The target is a putative lumazine-binding protein from Pseudomonadota, possibly a single domain of it: MNEIQTIATAINGYFDLMYEADDSRFPDVFHEASLIHGLREGKLTAWSASEFRDVMRNRPSPASLKSPRDQEILSIEHTLPDLASAKVRVRIGQIGFLDHLTYHRVDGKWLVTSKAFHVAQIFPTGS

The starting binder is a nanobody, numbered sequentially along its chain: QVQLQESGGGLVQPGGSLRLSCAASGFTFPPDVMGWFRQAPGKEREFVAASNRLISTTNYADSVKGRFTISTDNAKNTVYLQMNSLNSGDTAVYYCAATWAFGDYESNPKVYKYWGQGTQVTVSS

Modelled complex:
């Protein structure tokens, strides 16, 4: 499997985490030092990995709500042996996000070390 | 420890108004969604209104549209429910609730992990 396919496999693990919210899988996807940035009411907010993990623990998963699953890898850029980036979209409930993900290979694993997200789409009720 | 504290309940005559408040504290980061539910004796808890800061939306139950208005004071992490033209069907315990982003799933109480203790609203004839 080439490195792009290996990174795509890591991204599919990210999608599974977003949909299932299986807390035991969080360290397989996010490095503990990662930061998650996004806008809320036009203001930039930043969450640590542990804060984002707590958010996921404190809400039902999209899977548990039988939410439609909708996700896509838009691009992967493998720039150095241990550094990559990806742009993806992912649906959480009614909200479609566009995510910019930075990956590092740490101890042989591709882990998210930075996530920047933005609301990109609101899905219609019932879709 | 996370706390949601409702206030503003009480007795009111039909046609009257009340304003409920809910102050959120103890969150490491503010919730995206704050909402109101109510429960009358012998009935299931029902959705009243919600405000979602991530997508800048408000949603209302059909039974309160045009009479109730949800609003927020972000500086105080407080959500309000202005209730006008009250009738006997509005008598209930009103609960504040909070969670992070799900769009129209906000009417589903299972989406909310944090709940206040409730405040009684009684519309007496």
């Amino acid at each position: 499997m080439n490195e792009i396919q290996t990174i795509a496999t890591a991204i599919n693990g990210y999608f599974d985490l977003m949909y299932e919210a299986d807390d035991s899988r969080f360290p397989d996807v996010f490095h503990e030092a990662s930061l998650i940035h996004g806008l809320r009411e036009g203001k930039l907010t930043a969450w640590s990995a542990s804060e984002f993990r707590d958010v996921m623990r404190n809400r039902p998963s999209p899977a548990s709500l039988k939410s439609p699953r909708d996700q896509e890898i838009l691009s992967i850029e493998h720039t150095l042996p241990d550094l990559a980036s990806a742009k993806v979209r992912v649906r959480i409930g009614q909200i479609g996000f566009l995510d910019h993900l930075t990956y590092h290979r740490v101890d042989g694993k591709w882990l998210v070390t930075s996530k920047a997200f933005h609301v990109a789409q609101i899905f219609p009720t019932g879709s | 420890q996370v706390q949601l504290q409702e206030s503003g309940g009480g007795l009111v005559q039909p046609g009257g108004s009340l304003r409920l408040s809910c102050a959120a504290s103890g969150f490491t980061f503010p919730p995206d969604v704050m909402g109101w539910f109510r429960q009358a004796p012998g009935k299931e808890r029902e959705f009243v209104a919600a405000s979602n800061r991530l997508i800048s939306t408000t949603n209302y139950a059909d039974s309160v549209k045009g009479r109730f208005t949800i609003s927020t004071d972000n500086a105080k992490n407080t959500v309000y429910l202005q209730m006008n033209s009250l009738n006997s069907g509005d008598t209930a315990v009103y609960y504040c609730a909070a969670t992070w982003a799900f769009g129209d799933y906000e009417s589903n109480p299972k989406v909310y992990k944090y709940w206040g203790q409730g405040t009684q609203v009684t519309v007496s004839s």

Every structure and every effect on binding described here was computed, not measured.

## Trial 1: V111I

V111, in the binder's CDR3, lay against target L65. Lengthening it to isoleucine left predicted affinity about unchanged, and the starting design remained the parent. I111 only grazed target P60 and L65, while binder F102 and D104 lost some contacts, so the added carbon apparently bought nothing.

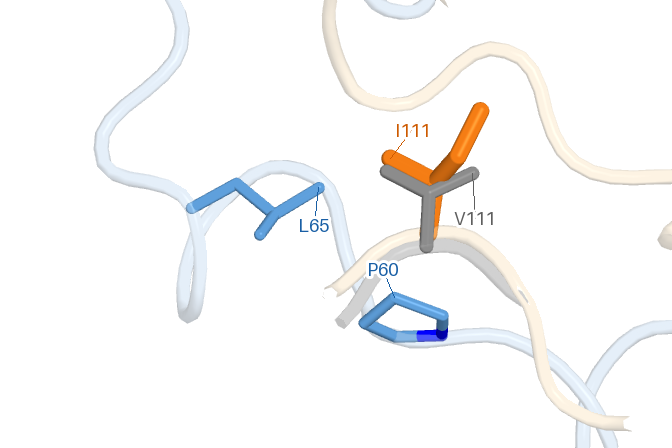
V111I beside target P60 and L65, with the old side chain in gray, the new one in orange and target residues in blue. These views use one predicted model apiece and draw its polar contacts as dashes; some don't hold up in repeat predictions, and the text doesn't count them.

## Trial 2: I55E

In CDR2, binder I55 nestled against target I95, V119 and I122. The glutamate variant was a far poorer predicted binder and was dropped. It could not be placed reliably on the target, probably because a charge is costly to bury among hydrocarbon side chains.

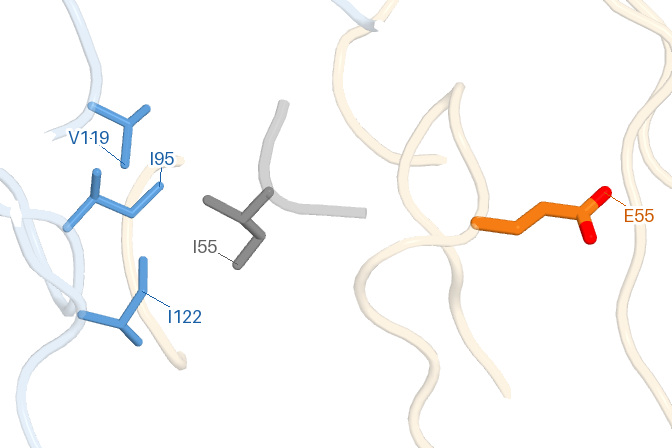
I55E overlaid on the parent's pose, with target I95, V119 and I122.

## Trial 3: D32Q

Binder D32, in CDR1, formed a salt bridge with target R40. With glutamine there, the design came out far behind in the prediction, and its binding position was uncertain. Glutamine can hydrogen bond but is longer and uncharged, so it was probably a poor substitute opposite the arginine.

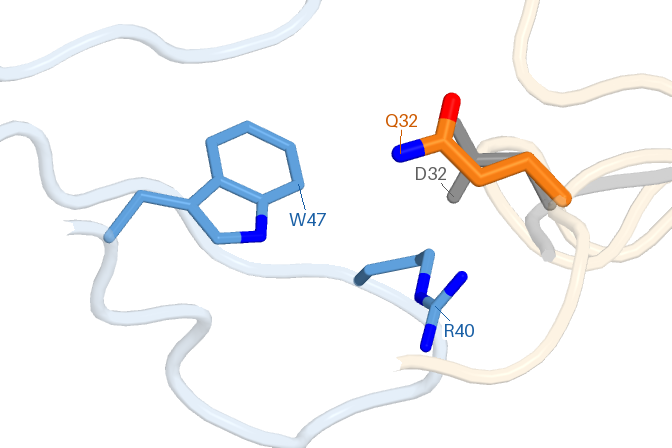
D32Q with target R40 and W47.

## Trial 4: D104G

Binder D104, in CDR3, touched target Q94 and T125, hydrogen bonding to Q94 through its backbone and also to T125. Removing the side chain was computed to be favorable, and the variant became the parent.

G104 itself only brushed Q94, but new hydrogen bonds joined the backbone of binder A101 to target R59, and the backbone of binder G103 to that of Q94. Glycine's flexibility may have let the loop settle more closely, outweighing the lost contacts.

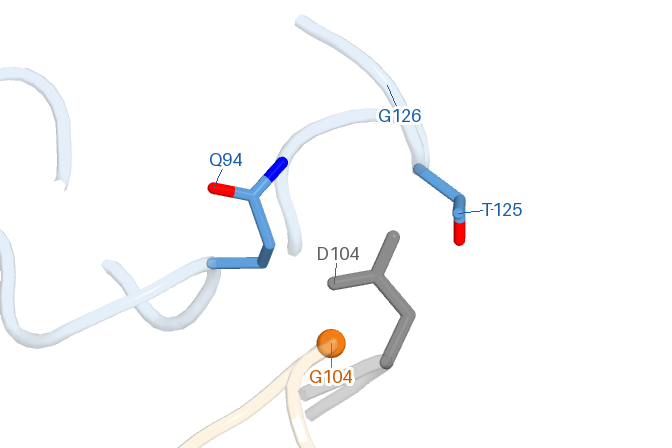
D104G with target Q94, T125 and G126.

## Trial 5: Y105D

The next CDR3 residue, Y105, rested on target L65, S67 and G93. Predicted affinity was lower with aspartate, so tyrosine stayed. D105 made only glancing contact with target Q94 and T125, and binder F102 lost touch with target P62. A short, charged side chain probably could not cover the surface that the ring had.

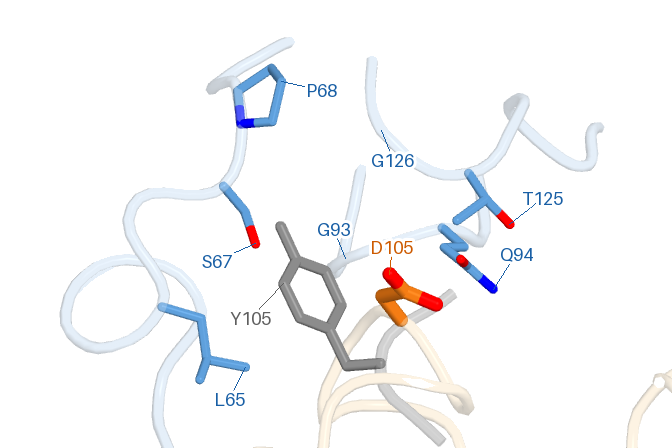
D105 replacing Y105, with target residues including L65, S67, G93, Q94 and T125.

## Trial 6: D32S

This mutation put serine in place of the binder aspartate paired with target R40. It was computed to be strongly unfavorable and was not kept. S32 scarcely reached R40, which instead hydrogen bonded to the backbone of binder P30 and P31 and lay near the positively charged binder R53. Those bonds apparently could not replace the salt bridge, and the like charges may have added repulsion.

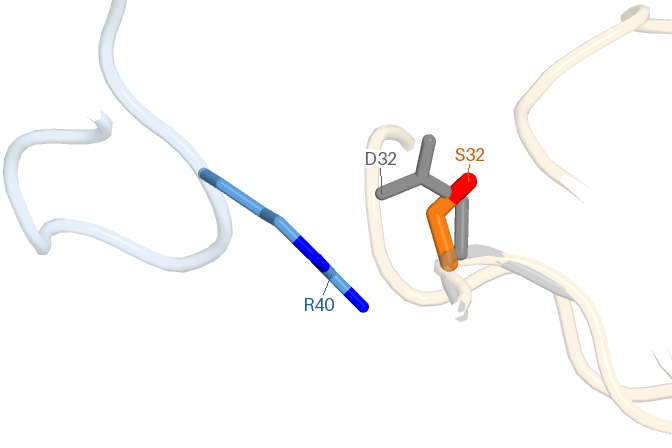
D32S with target R40.

## Trial 7: F102Y

Binder F102, in CDR3, was surrounded by target R59, P60, S61, P62, L65, I92 and G93. Adding a hydroxyl to its ring gave a better predicted binder, which became the parent. Y102 kept most of that packing and hydrogen bonded to the backbone of P60. The gain likely came from reaching a polar partner while the ring continued to fill the site.

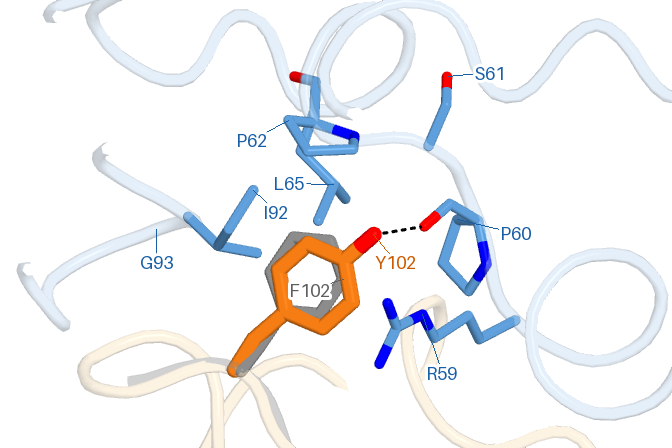
F102Y amid target R59 to P62, L65, I92 and G93.

## Trial 8: I55W

Tryptophan replaced the binder isoleucine that sat on target I95, V119 and I122. Predicted affinity was much lower, and the parent was retained. No dependable model of the complex emerged. Hydrophobicity alone was evidently not enough: the large, rigid indole probably did not fit where a compact branched chain had.

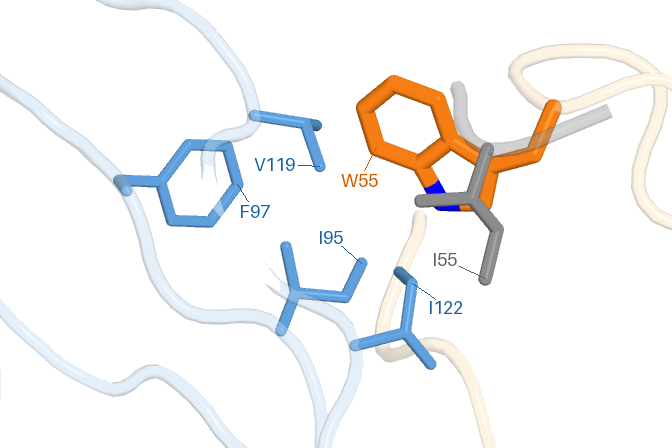
I55W with target I95, F97, V119 and I122.

## Trial 9: Y105N

Binder Y105, lying across target L65, S67 and G93, was changed to asparagine. The variant came out behind in the prediction and was set aside. N105 barely reached G93, and binder V111 lost contact with target P60. Since this neutral residue fell short as aspartate had, lost ring packing was a likelier cause than charge.

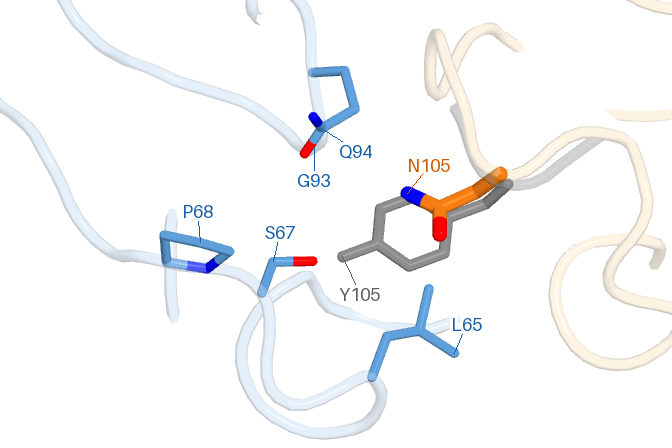
Y105N with target L65, S67, P68, G93 and Q94.

## Trial 10: Y105H

Histidine offered a smaller, more polar ring in place of the binder tyrosine on target L65, S67 and G93. The result was a poorer predicted binder, and Y105 stayed. H105 hydrogen bonded to S67 but gave up the packing, which suggested that broad coverage was worth more here than that bond.

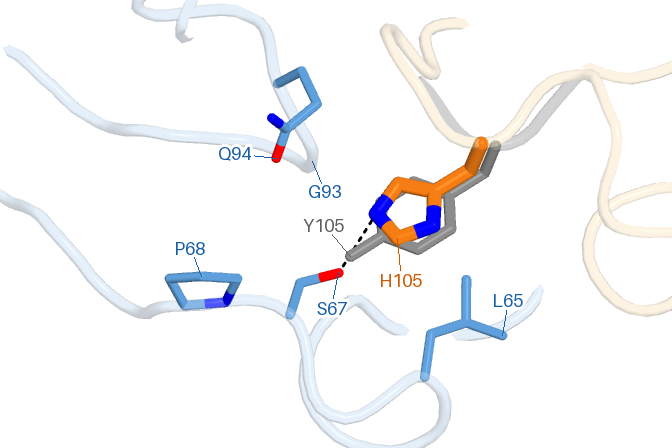
Y105H with target L65, S67, P68, G93 and Q94.

## Trial 11: F29Y

In the parent, CDR1 residue F29 leaned on target W47. The change to tyrosine was computed to be unfavorable and was not carried forward. Y29 kept W47, touched target E51 and hydrogen bonded to it, while binder Y102 gained contact with target G93. These additions did not explain the loss, though the longer side chain may have been harder to accommodate.

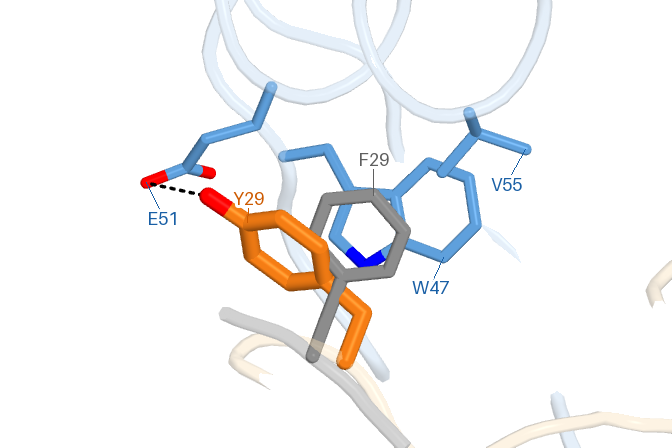
F29Y with target W47, E51 and V55.

## Trial 12: F29W

The binder phenylalanine against target W47 was next enlarged to tryptophan. This design came out well behind the parent in the prediction and was discarded. W29 touched target W47 and E51, but in CDR3, binder Y102 lost target P62 and binder V111 lost target P60. Extra bulk in CDR1 may have shifted how the whole nanobody sat.

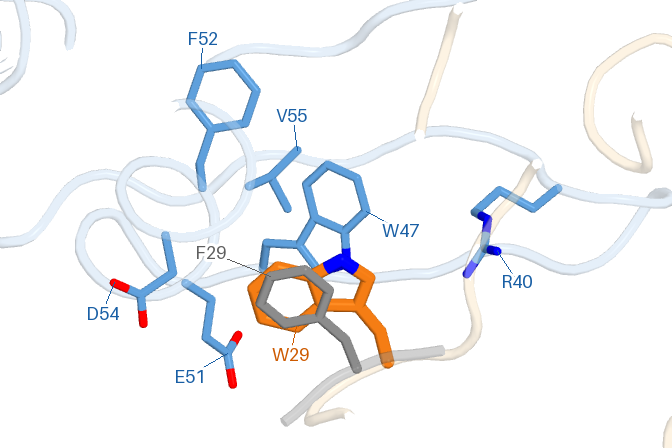
F29W with nearby target residues, including W47, E51 and V55.

## Trial 13: F29V

Valine, small and branched, replaced the binder's F29 ring beside target W47. Predicted affinity was higher, and this variant became the parent. V29 packed against target W47 and E51, and binder L54 gained contact with target R40. Tyrosine and tryptophan had also reached E51, so the likelier explanation was that a compact nonpolar group allowed a more comfortable fit.

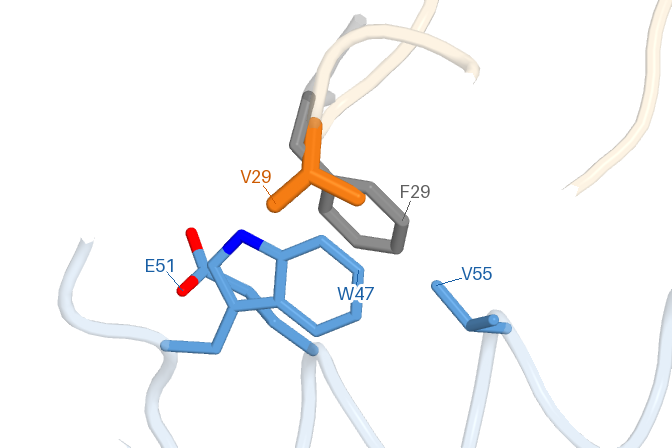
F29V with target W47, E51 and V55.

## Trial 14: W100L

Binder W100, in CDR3, spanned target W47 and V55. Substituting leucine produced a much poorer predicted binder, so tryptophan was kept.

L100 held V55 but not W47. Binder V29 traded target E51 for V55, the backbone of binder P30 hydrogen bonded to target R40, and binder R53 formed a salt bridge with target E41. This rearrangement apparently could not make up for losing the broad indole against W47.

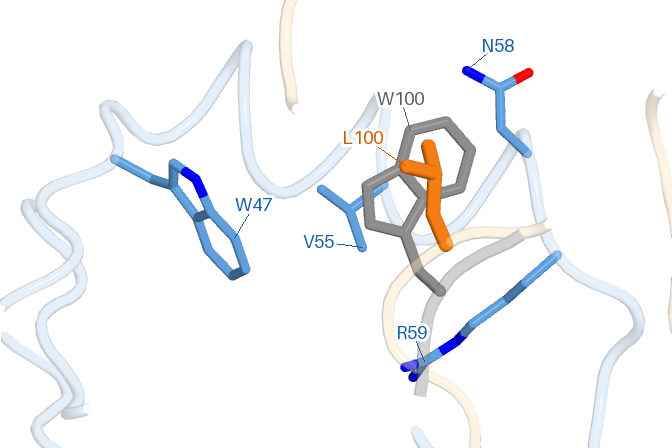
W100L with target W47, V55, N58 and R59.

## Trial 15: V29N

Binder V29, in contact with target W47 and E51, was exchanged for the similarly sized but polar asparagine. Predicted affinity was far lower, and valine remained. N29 touched target T45 and W47 but left E51. Binder W100 gained a backbone hydrogen bond to target R59, while binder Y114 stopped packing against target N58. Small size alone did not suffice, so position 29 probably also needed to be nonpolar.

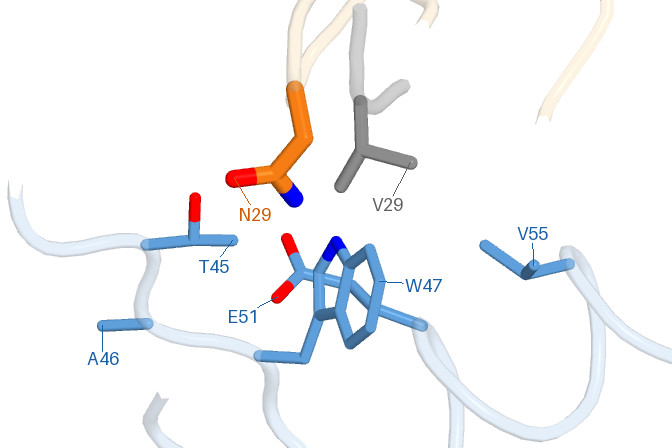
V29N with target T45, A46, W47, E51 and V55.

## Trial 16: P30K

Binder P30, in CDR1, only skimmed target W47. With lysine, the design came out about level in the prediction, and the parent stood. K30 was just as peripheral, which probably explained the tolerance. Binder R53 came up against the like-charged target R40 with no clear net effect.

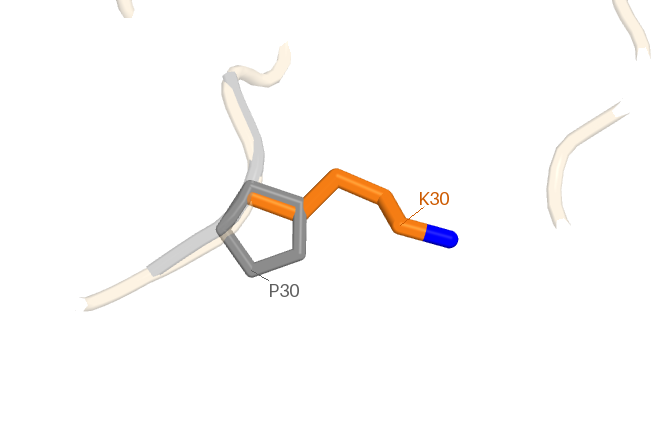
P30K, with no target residue close enough to be drawn.

## Trial 17: Y105W

Binder Y105 by now covered target L65, S67, G93 and Q94. Tryptophan was computed to be roughly neutral, so the parent was unchanged. W105 lay on the same residues, supporting the idea that this surface needed a broad aromatic face rather than tyrosine's hydroxyl.

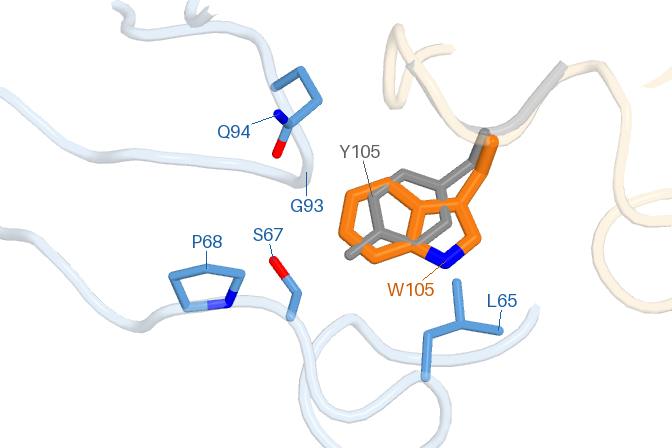
Y105W with target L65, S67, P68, G93 and Q94.

## Trial 18: D32R

Arginine reversed the charge of binder D32, the salt-bridge partner of target R40. The mutation was computed to be highly unfavorable and was rejected. The variant had no well-defined placement on the target, probably because a long, positive side chain now faced R40 and repelled it.

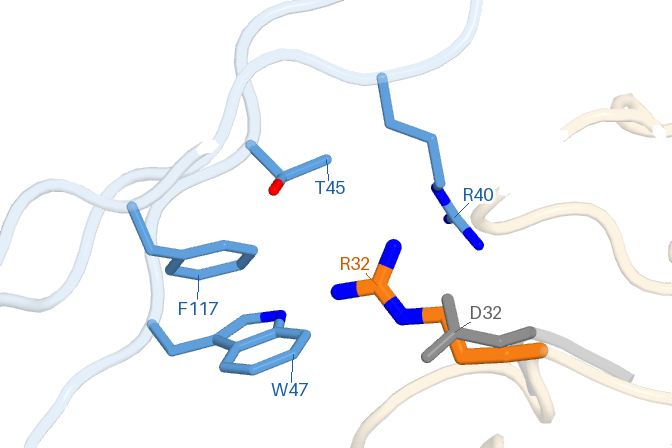
D32R with target R40, T45, W47 and F117.

## The final design

The best design carried F29V, F102Y and D104G. It was a far better predicted binder than the starting nanobody, and its interface was modelled with confidence.

Its sequence: QVQLQESGGGLVQPGGSLRLSCAASGFTVPPDVMGWFRQAPGKEREFVAASNRLISTTNYADSVKGRFTISTDNAKNTVYLQMNSLNSGDTAVYYCAATWAYGGYESNPKVYKYWGQGTQVTVSS

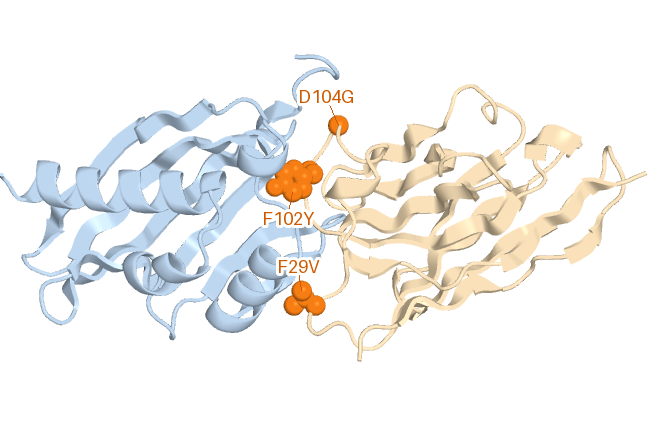
The final complex, with the target in pale blue, the binder in pale orange and the side chains that differ from the start as orange spheres.

## What the target wants

The predictions favored keeping aspartate at binder position 32 opposite target R40, isoleucine at 55 against target I95, V119 and I122, and tryptophan at 100 across target W47 and V55. Every replacement tried at these positions was computed to be very costly.

Elsewhere on the binder, they favored a small nonpolar residue at 29 beside target W47, tyrosine at 102 to reach the backbone of target P60, glycine at 104 near target Q94, and tyrosine or tryptophan at 105 over target L65, S67 and G93. Positions 30 and 111 tolerated the substitutions tried. Binder R53, L54, N74, K113 and Y114 also contacted the target but were not tested.

The predictions argued against losing the negative charge at binder position 32, adding charge or bulk at 55, placing bulky or polar residues at 29, and shrinking the rings at 100 or 105. An added hydrogen bond tended to help only when the surrounding fit was preserved.